Fitting an antibody to the helical face of a RelE/ParE toxin

This site asks a binder to cover greasy and charged side chains at once. It is a largely helical surface where isoleucines, leucines and aromatic rings lie beside acidic and basic groups, so burying the former risks stripping water from the latter without offering them a partner. The target is a type II toxin-antitoxin system RelE/ParE family toxin from Chitinophagaceae, possibly one domain of it, and the binder is an antibody Fv.

Target sequence: MSYKIEFHPEALKEIQESYSWYEDRSAGLGKRFIEAIDYRLSLILNDPERYPKKKASYREISIHIFPYIIIYEILKKEKIILVYYVFHMKKNPKRKFRRSSK

Starting heavy-chain and light-chain sequences: VH: QVQLKQSGAELVRPGASVKLSCKASGYQEFSLIMNWLKKRPGQGLEWIARIVLILGKIYYNENFKDKATLTAEKSSSNVYMQLSSLTSEDSAVYFCARREPDEKAYSGSTLQVWGTGTTVTVSS VL: DIVMTQSQKFMSTSGGDRVSITCKTSQNVGNSIAWFQQKPGQSPKLLIYSASTRATGVSDRFTGSGSGTEFIFTISYAQSEDLADYFCHQNVGDPLTFGAGTKLELK

The predicted pose of the binder on its target:
Amino acid sequence: MSYKIEFHPEALKEIQESYSWYEDRSAGLGKRFIEAIDYRLSLILNDPERYPKKKASYREISIHIFPYIIIYEILKKEKIILVYYVFHMKKNPKRKFRRSSK
Amino acid sequence: QVQLKQSGAELVRPGASVKLSCKASGYQEFSLIMNWLKKRPGQGLEWIARIVLILGKIYYNENFKDKATLTAEKSSSNVYMQLSSLTSEDSAVYFCARREPDEKAYSGSTLQVWGTGTTVTVSS
Amino acid sequence: DIVMTQSQKFMSTSGGDRVSITCKTSQNVGNSIAWFQQKPGQSPKLLIYSASTRATGVSDRFTGSGSGTEFIFTISYAQSEDLADYFCHQNVGDPLTFGAGTKLELK
């Protein structure tokens, strides 16, 4: 059974806010932002344990072409990859890792 | 490999509605954006709409705003397009399509993955 | 809307010849042009994106060039399997738009 991706509500909010900001700057730029996220998530789905844990059970992957990182956890029993943050690199780093899987 | 499966051909009467489906098959690959397009014989492709699956946001071509309604199942990357008030002008092959995820997409990459197409025939 | 114009509706080949198809855009699209092939009863197949980049698995007989508002798609040695419709596409702005297509036929 393959993994599914689920998003923490705050991660969805971060994505929506960033998407709207990029679309306000240039039509289509938010689309490119979402496509960059989609690419990184497809890498995770193809090899979920590829990236090492950074803190506790959390893992992260850089988007590179946008200044964001994806922070996620693998819930092996449920076969779920739970995305906690899509976090802008210039934001306060201490805010990441404040959320729980529940 | 990502494959997009589309629902089967539809023969419908004028004035009716039809709901077309598109979903990924094979091993799971999450798609955040899906496009719908129309192709009539002798005419170029027309872009109908795009849905951003994670946000549930839909962007319509103005020419299709009163014709098409997109919906999606958030957890499965299934998307649907309902066509309403059908006329003979709606007889066409309808495709779903998306780009393949890769880092170069931000540089103008385009629709690499297509569904098999659904033929809609509105009886005269 | 960004209008995509392919002035040639039909092109003929006797096989083995070089075929070139032009696409003009009503606005500068940089290099954000793709070329598709479509055969009867089939889905469009992406051949070229970003004006000159071949999609994975596409023969090097297919090339693209141009920038801004004028683009050229070329088949260096046309073969019978190349008989199809060919159309350009821009992905710069909404609505996404397509050329009306050029049908490559056998002489």

Both the structures and the binding changes described here come from a prediction model, and none is measured. Numbering runs sequentially along each chain. Antibody residues are marked heavy-chain or light-chain, and all others belong to the target. Each candidate is compared with the parent sequence, the best design up to that point.

The first candidate is heavy-chain D102P, in CDR-H3, where the aspartate only grazes Tyr39. Predicted binding is weaker, and the starting sequence remains the parent. The model finds no reliable pose for the variant. So slight a contact hardly explains this, but a second proline directly after heavy-chain Pro101 may restrict the shape of the loop.

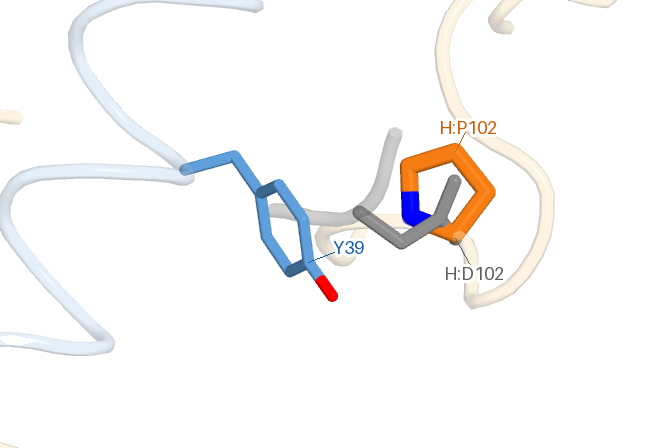
Heavy-chain D102P near Tyr39, with the old side chain gray, the new one orange and target residues blue. Here and below, any dashes link polar atoms that lie close in one sampled model; the text counts only contacts that most of the models share.

Next, heavy-chain R99I is paired with light-chain G93V. The CDR-H3 arginine lies against Glu35 and forms a salt bridge with it, while the CDR-L3 glycine has no lasting contact. This candidate is more likely to bind, by the model, and becomes the parent sequence. The isoleucine still rests on Glu35, the valine reaches Ala27 in a target loop, and light-chain Asn91 gains a backbone hydrogen bond with Arg32. The added nonpolar contact may outweigh the salt bridge, though neither substitution is tested alone.

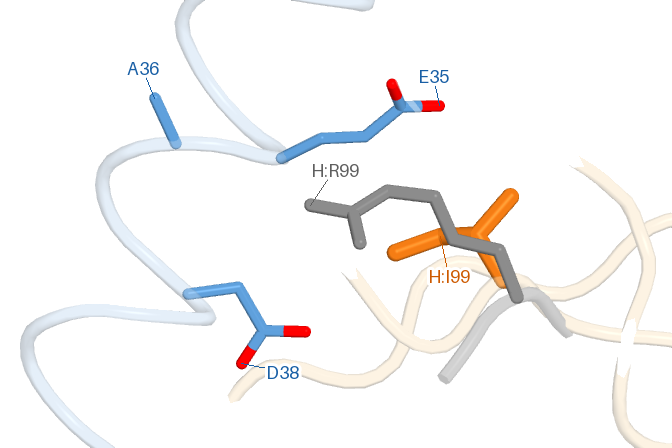
Heavy-chain R99I beside Glu35, Ala36 and Asp38.

Heavy-chain L55R/E103R then comes with light-chain V93P/D94E. Heavy-chain Leu55, in CDR-H2, packs against Gln16, Tyr19 and Ile34, and heavy-chain Glu103, in CDR-H3, hydrogen-bonds to Tyr39. Light-chain Val93 sits on Ala27, and light-chain Asp94 brushes Lys31. Predicted binding is far weaker, so the parent stays. There is no trustworthy pose to inspect. A charge driven into the leucine's largely nonpolar surroundings is a plausible cause, as is proline in CDR-L3, but the blame cannot be assigned.

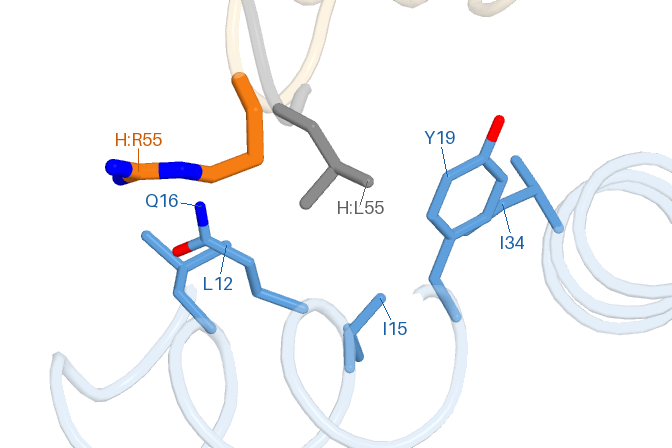
Heavy-chain L55R laid onto the parent's pose, with Leu12, Ile15, Gln16, Tyr19 and Ile34.

Heavy-chain Y106W enlarges a CDR-H3 ring that rests on Ile65. Predicted binding is about the same, and the tyrosine is kept. Tryptophan spreads onto Ala36 and Tyr39 while still meeting Ile65, which suggests that extra surface at this edge counts for little.

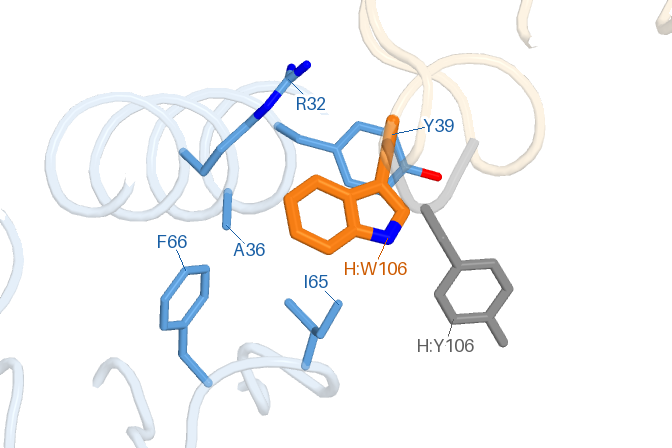
Heavy-chain Y106W near Ala36, Tyr39 and Ile65, with the old binder laid onto the new pose.

In CDR-H1, heavy-chain F30N replaces a phenylalanine that packs against Ile5, Leu41 and Leu45. Predicted binding is stronger, and the substitution is carried forward. Asparagine keeps touching Ile5 and Leu45 and hydrogen-bonds to the backbone of Ile5, while heavy-chain Leu32 settles onto Ile34 and Ile37. A small amide probably suits the exposed strand backbone and lets the neighboring leucine seat more closely.

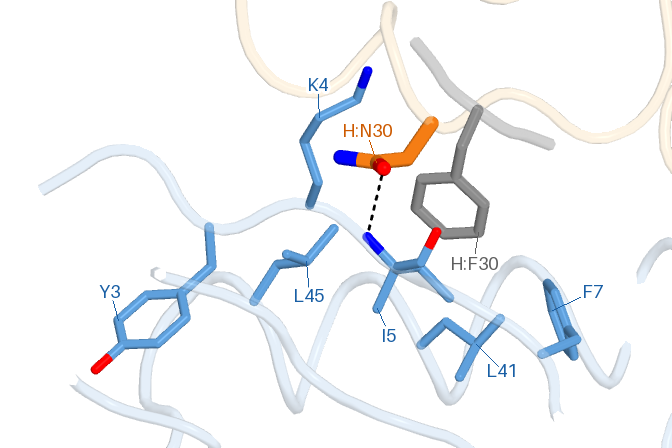
Heavy-chain F30N among Ile5, Phe7, Leu41 and Leu45.

Heavy-chain L32E alters that leucine, which now lies against Phe7, Ile34, Ile37 and Asp38. By the model the candidate is less likely to bind, and it is dropped. Glutamate retains only the contact with Asp38, and heavy-chain Asn30 loses its hold on Ile5. The likely cost in this pose is giving up hydrophobic packing while setting one carboxylate beside another.

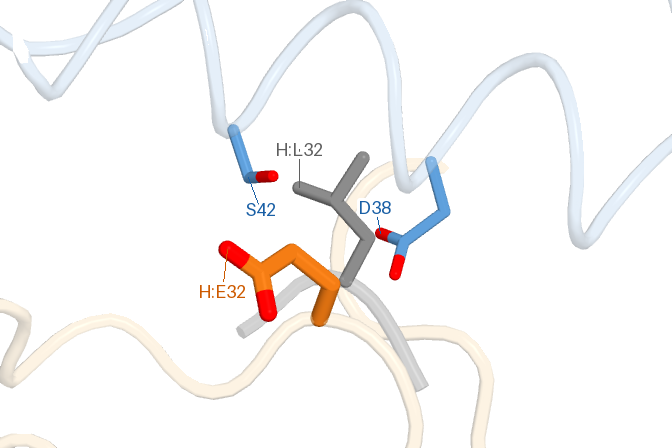
Heavy-chain L32E near Asp38 and Ser42, with the old binder laid onto the new pose.

At the base of CDR-H3, heavy-chain R98N removes an arginine that forms a salt bridge with Asp38. Predicted binding hardly moves, and the parent is retained. Asparagine scarcely reaches Asp38, so the ion pair seems dispensable, perhaps because its attraction only just repays the cost of shedding water.

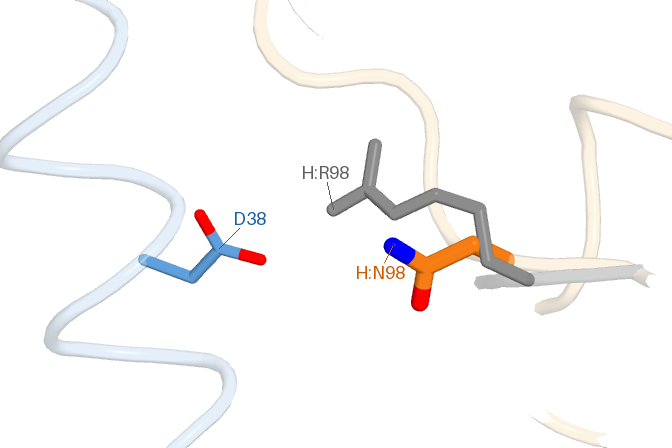
Heavy-chain R98N beside Asp38.

Heavy-chain E103S/Y106H changes the CDR-H3 residues that lean on Tyr39 and Ile65, respectively. The candidate is about as likely to bind, by the model, and is not adopted. Both new side chains make only glancing contact with those partners, suggesting that this stretch of loop bears little load.

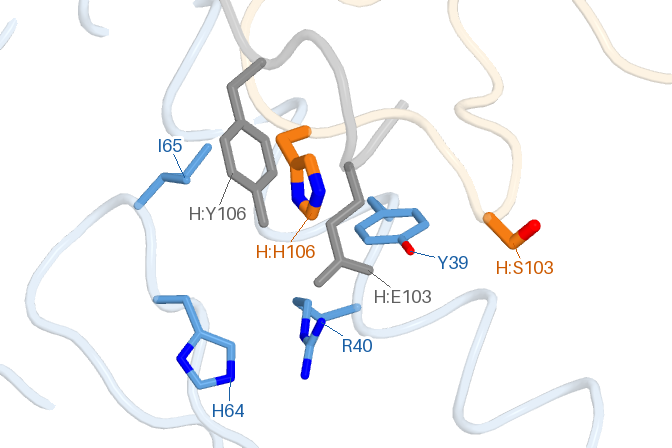
Heavy-chain E103S/Y106H near Tyr39, Arg40, His64 and Ile65.

Heavy-chain I54S puts a small hydroxyl side chain in CDR-H2, where isoleucine packs among Phe7, Leu12, Ile15 and Ile34. Predicted binding is stronger, giving a new parent sequence. The pose shifts, and the serine hydrogen-bonds to Asp38. Heavy-chain Ser31 also bonds to Asp38 and touches Ser42, and heavy-chain Ile33 packs against Asp38. Meanwhile heavy-chain Asn30 leaves Ile5 and heavy-chain Leu32 leaves Ile34. Removing the bulky isoleucine apparently lets the antibody reseat around the aspartate, so the gain may belong more to the new pose than to any one bond.

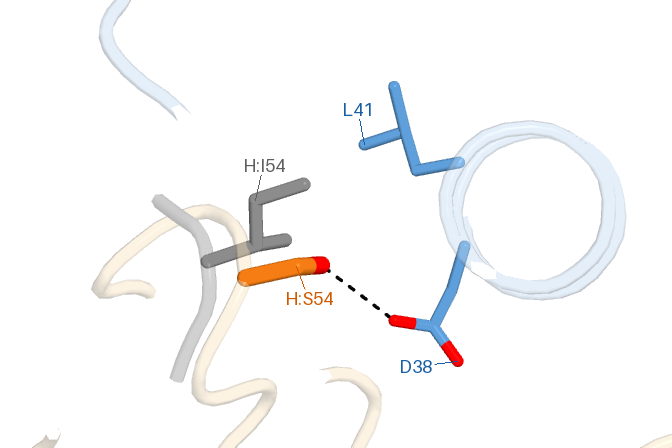
Heavy-chain I54S near Asp38 and Leu41, with the old binder laid onto the new pose.

Heavy-chain E29F/L32R/K57M/P101Y spans all three heavy-chain binding loops. The glutamate has no persistent partner, the leucine now merely skims Asp38, the lysine skims Gln16, and the proline packs on Tyr39. The model makes this candidate more likely to bind, and all four substitutions pass into the parent sequence.

Heavy-chain Phe29 makes a backbone hydrogen bond with Asn46. Heavy-chain Arg32 makes backbone hydrogen bonds with Asp38 and Ser42, lies along Ser42 and Leu45, and bonds to Asn46. Heavy-chain Met57 covers Ile15 and Gln16. Heavy-chain Tyr101 packs on Glu35 and Tyr39 while bonding to Asp38 and the Glu35 backbone. Polar groups along the helix and a nonpolar side chain near Ile15 look well matched, but no single substitution can claim the gain.

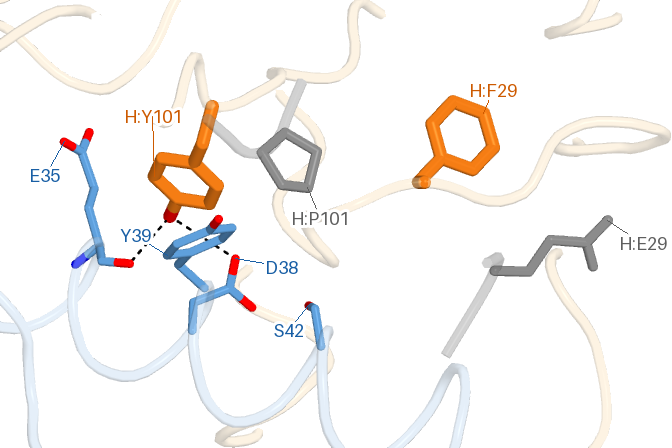
Heavy-chain P101Y and E29F, with Glu35, Asp38, Tyr39 and Ser42.

Heavy-chain S54D revisits the serine, which bonds to Asp38 and touches Leu41. Predicted binding is essentially unchanged, so serine stays. The aspartate rests on Ile5 with its charge close to Asp38, and heavy-chain Lys74 gains a hydrogen bond to the Ile5 backbone. That may offset the repulsion, and it appears that small size matters more here than the serine's own bond.

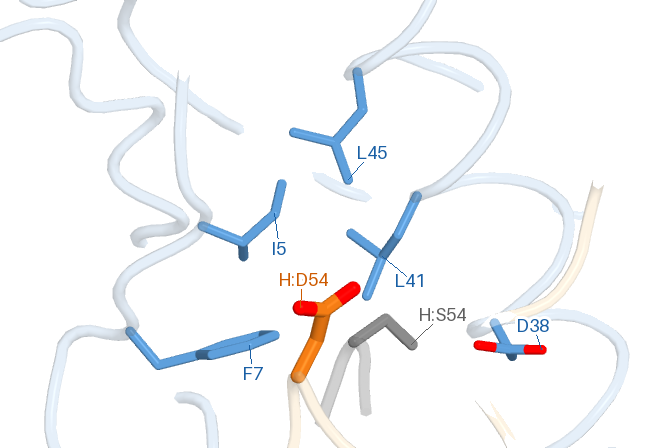
Heavy-chain S54D among Ile5, Phe7, Asp38, Leu41 and Leu45.

Heavy-chain F29M exchanges the residue that has a backbone hydrogen bond with Asn46. The model sees no real difference in binding, and the parent stands. Methionine only just reaches Asn46, while heavy-chain Glu103 picks up a salt bridge with Arg40. The aromatic ring does not seem to be required.

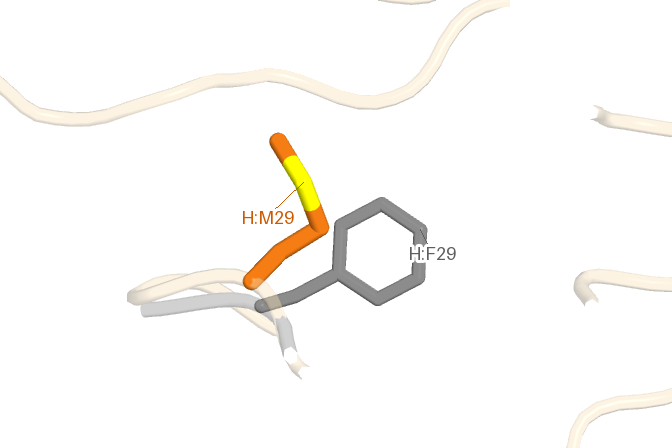
Heavy-chain F29M, with no target residue close enough to be drawn.

In CDR-L3, light-chain N91W replaces an asparagine that makes a backbone hydrogen bond with Lys31. Predicted binding stays level, and the substitution is left behind. Tryptophan keeps that bond and adds no contact of its own, as might be expected of an interaction that depends little on this side chain.

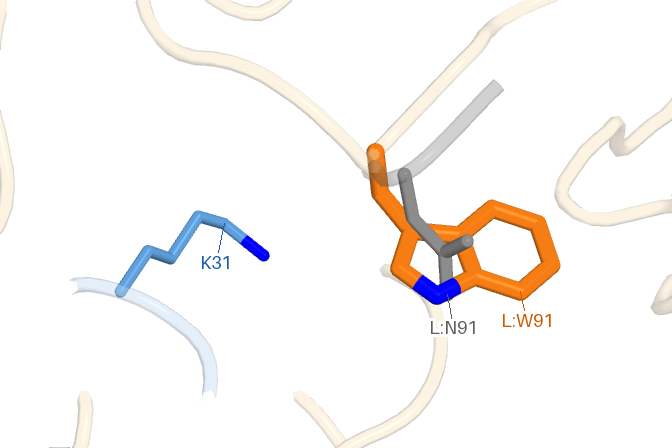
Light-chain N91W beside Lys31.

Heavy-chain Y101L takes out the tyrosine that packs on Glu35 and Tyr39 and bonds to Asp38 and the Glu35 backbone. The candidate is no more or less likely to bind, by the model, and tyrosine remains. Leucine preserves the packing without either hydrogen bond, which suggests that covering this part of the helix is enough.

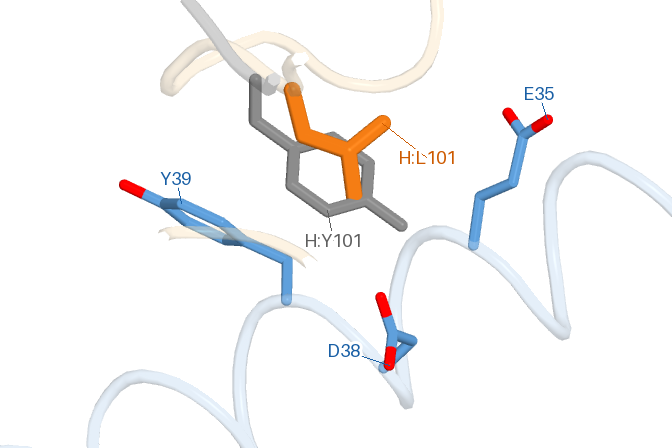
Heavy-chain Y101L against Glu35, Asp38 and Tyr39.

Heavy-chain R32G/R50N removes two arginines. The first runs along Asp38, Ser42, Leu45 and Asn46, and the second, in CDR-H2, presses against the like-charged Lys31. Predicted binding is much as before, and the parent is unchanged. Glycine keeps a backbone hydrogen bond with Asp38, the new asparagine has no stable contact, and heavy-chain Gln28 and Asn30 move onto Leu45. Either neither arginine matters much, or relief of repulsion and local repacking balance the lost contacts.

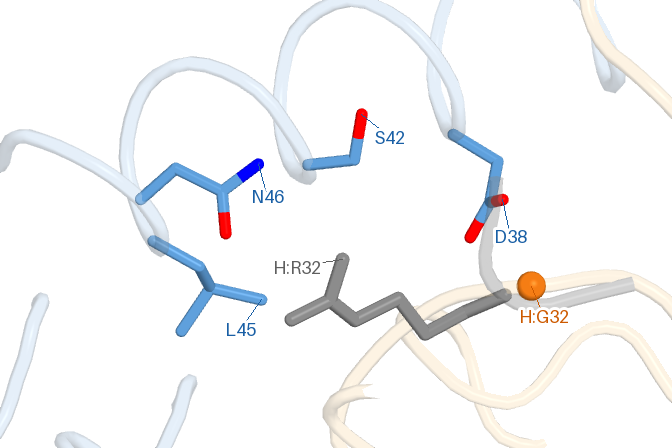
Heavy-chain R32G near Asp38, Ser42, Leu45 and Asn46.

Heavy-chain R50D reverses the charge next to Lys31, and with it light-chain V93L lengthens the side chain on Ala27. Again predicted binding is about equal, and neither is kept. The new aspartate and light-chain Asp94 both form salt bridges with Lys31, light-chain Asn91 loses its bond there, and the leucine still rests on Ala27. Pairing with this lysine seems to bring little, possibly because water already serves it well.

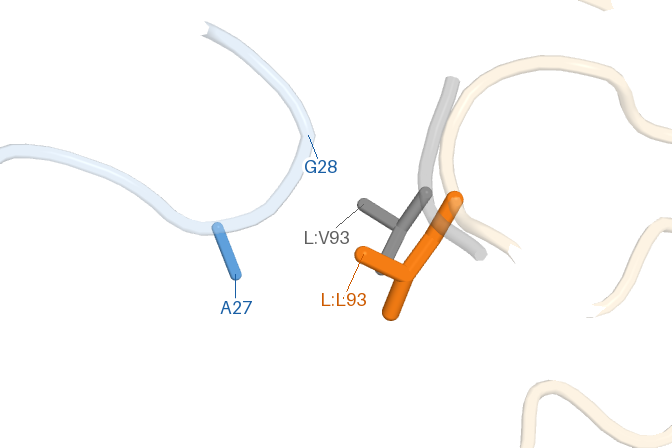
Light-chain V93L beside Ala27 and Gly28.

Heavy-chain Y106D replaces a tyrosine that by now is only loosely in touch with Arg32 and Ile65. There is no appreciable change in predicted binding, so the parent holds. Aspartate makes a backbone hydrogen bond with Arg32, and heavy-chain Glu103 pairs with Arg40. Since tryptophan and histidine are also tolerated, this position is probably peripheral.

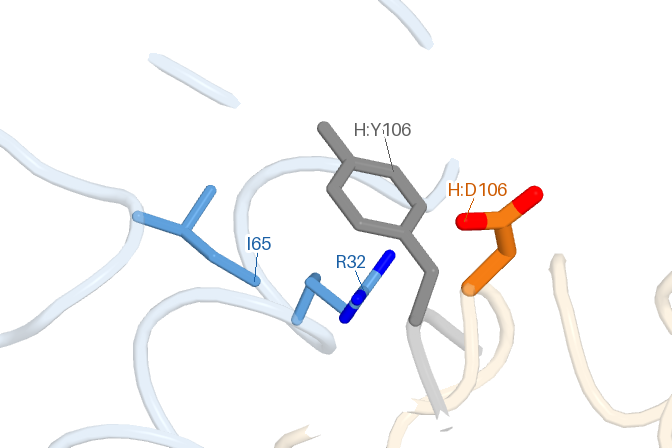
Heavy-chain Y106D near Arg32 and Ile65.

The best design overall carries heavy-chain E29F/F30N/L32R/I54S/K57M/R99I/P101Y and light-chain G93V. Its predicted binding is far stronger than that of the starting antibody, and the model is confident of its interface.

Final sequences: VH: QVQLKQSGAELVRPGASVKLSCKASGYQFNSRIMNWLKKRPGQGLEWIARIVLSLGMIYYNENFKDKATLTAEKSSSNVYMQLSSLTSEDSAVYFCARIEYDEKAYSGSTLQVWGTGTTVTVSS VL: DIVMTQSQKFMSTSGGDRVSITCKTSQNVGNSIAWFQQKPGQSPKLLIYSASTRATGVSDRFTGSGSGTEFIFTISYAQSEDLADYFCHQNVVDPLTFGAGTKLELK

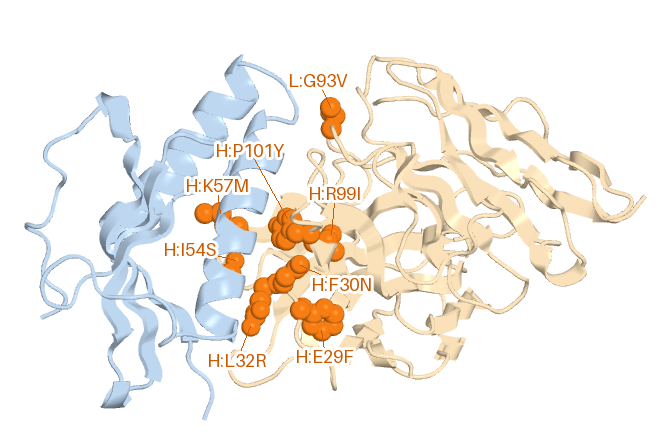
The final complex, with the target pale blue, the binder pale orange and side chains that differ from the start as orange spheres.

The predictions favor a binder that gathers hydrogen bonds around Asp38 and covers the hydrophobic patch next to it. Heavy-chain Ser31, Ser54, Tyr101 and the backbone at heavy-chain position 32 serve the aspartate, though not every bond is needed. Heavy-chain Leu55 lies against Phe7, Ile15, Ile34, Ile37 and Leu41, flanked by heavy-chain Val52, Met57 and Tyr59, and this group is best kept nonpolar or aromatic. Small polar side chains are preferred to bulky hydrophobic ones at heavy-chain positions 30 and 54. Heavy-chain position 101 takes tyrosine or leucine over Glu35 and Tyr39, and light-chain position 93 takes valine or leucine against Ala27.

The model gives little reward for salt bridges to Lys31 or Arg40, or for more bulk at heavy-chain position 106 or light-chain position 91. It disfavors proline at heavy-chain position 102, glutamate at heavy-chain position 32 in the earlier pose, and the combination of heavy-chain L55R/E103R with light-chain V93P/D94E.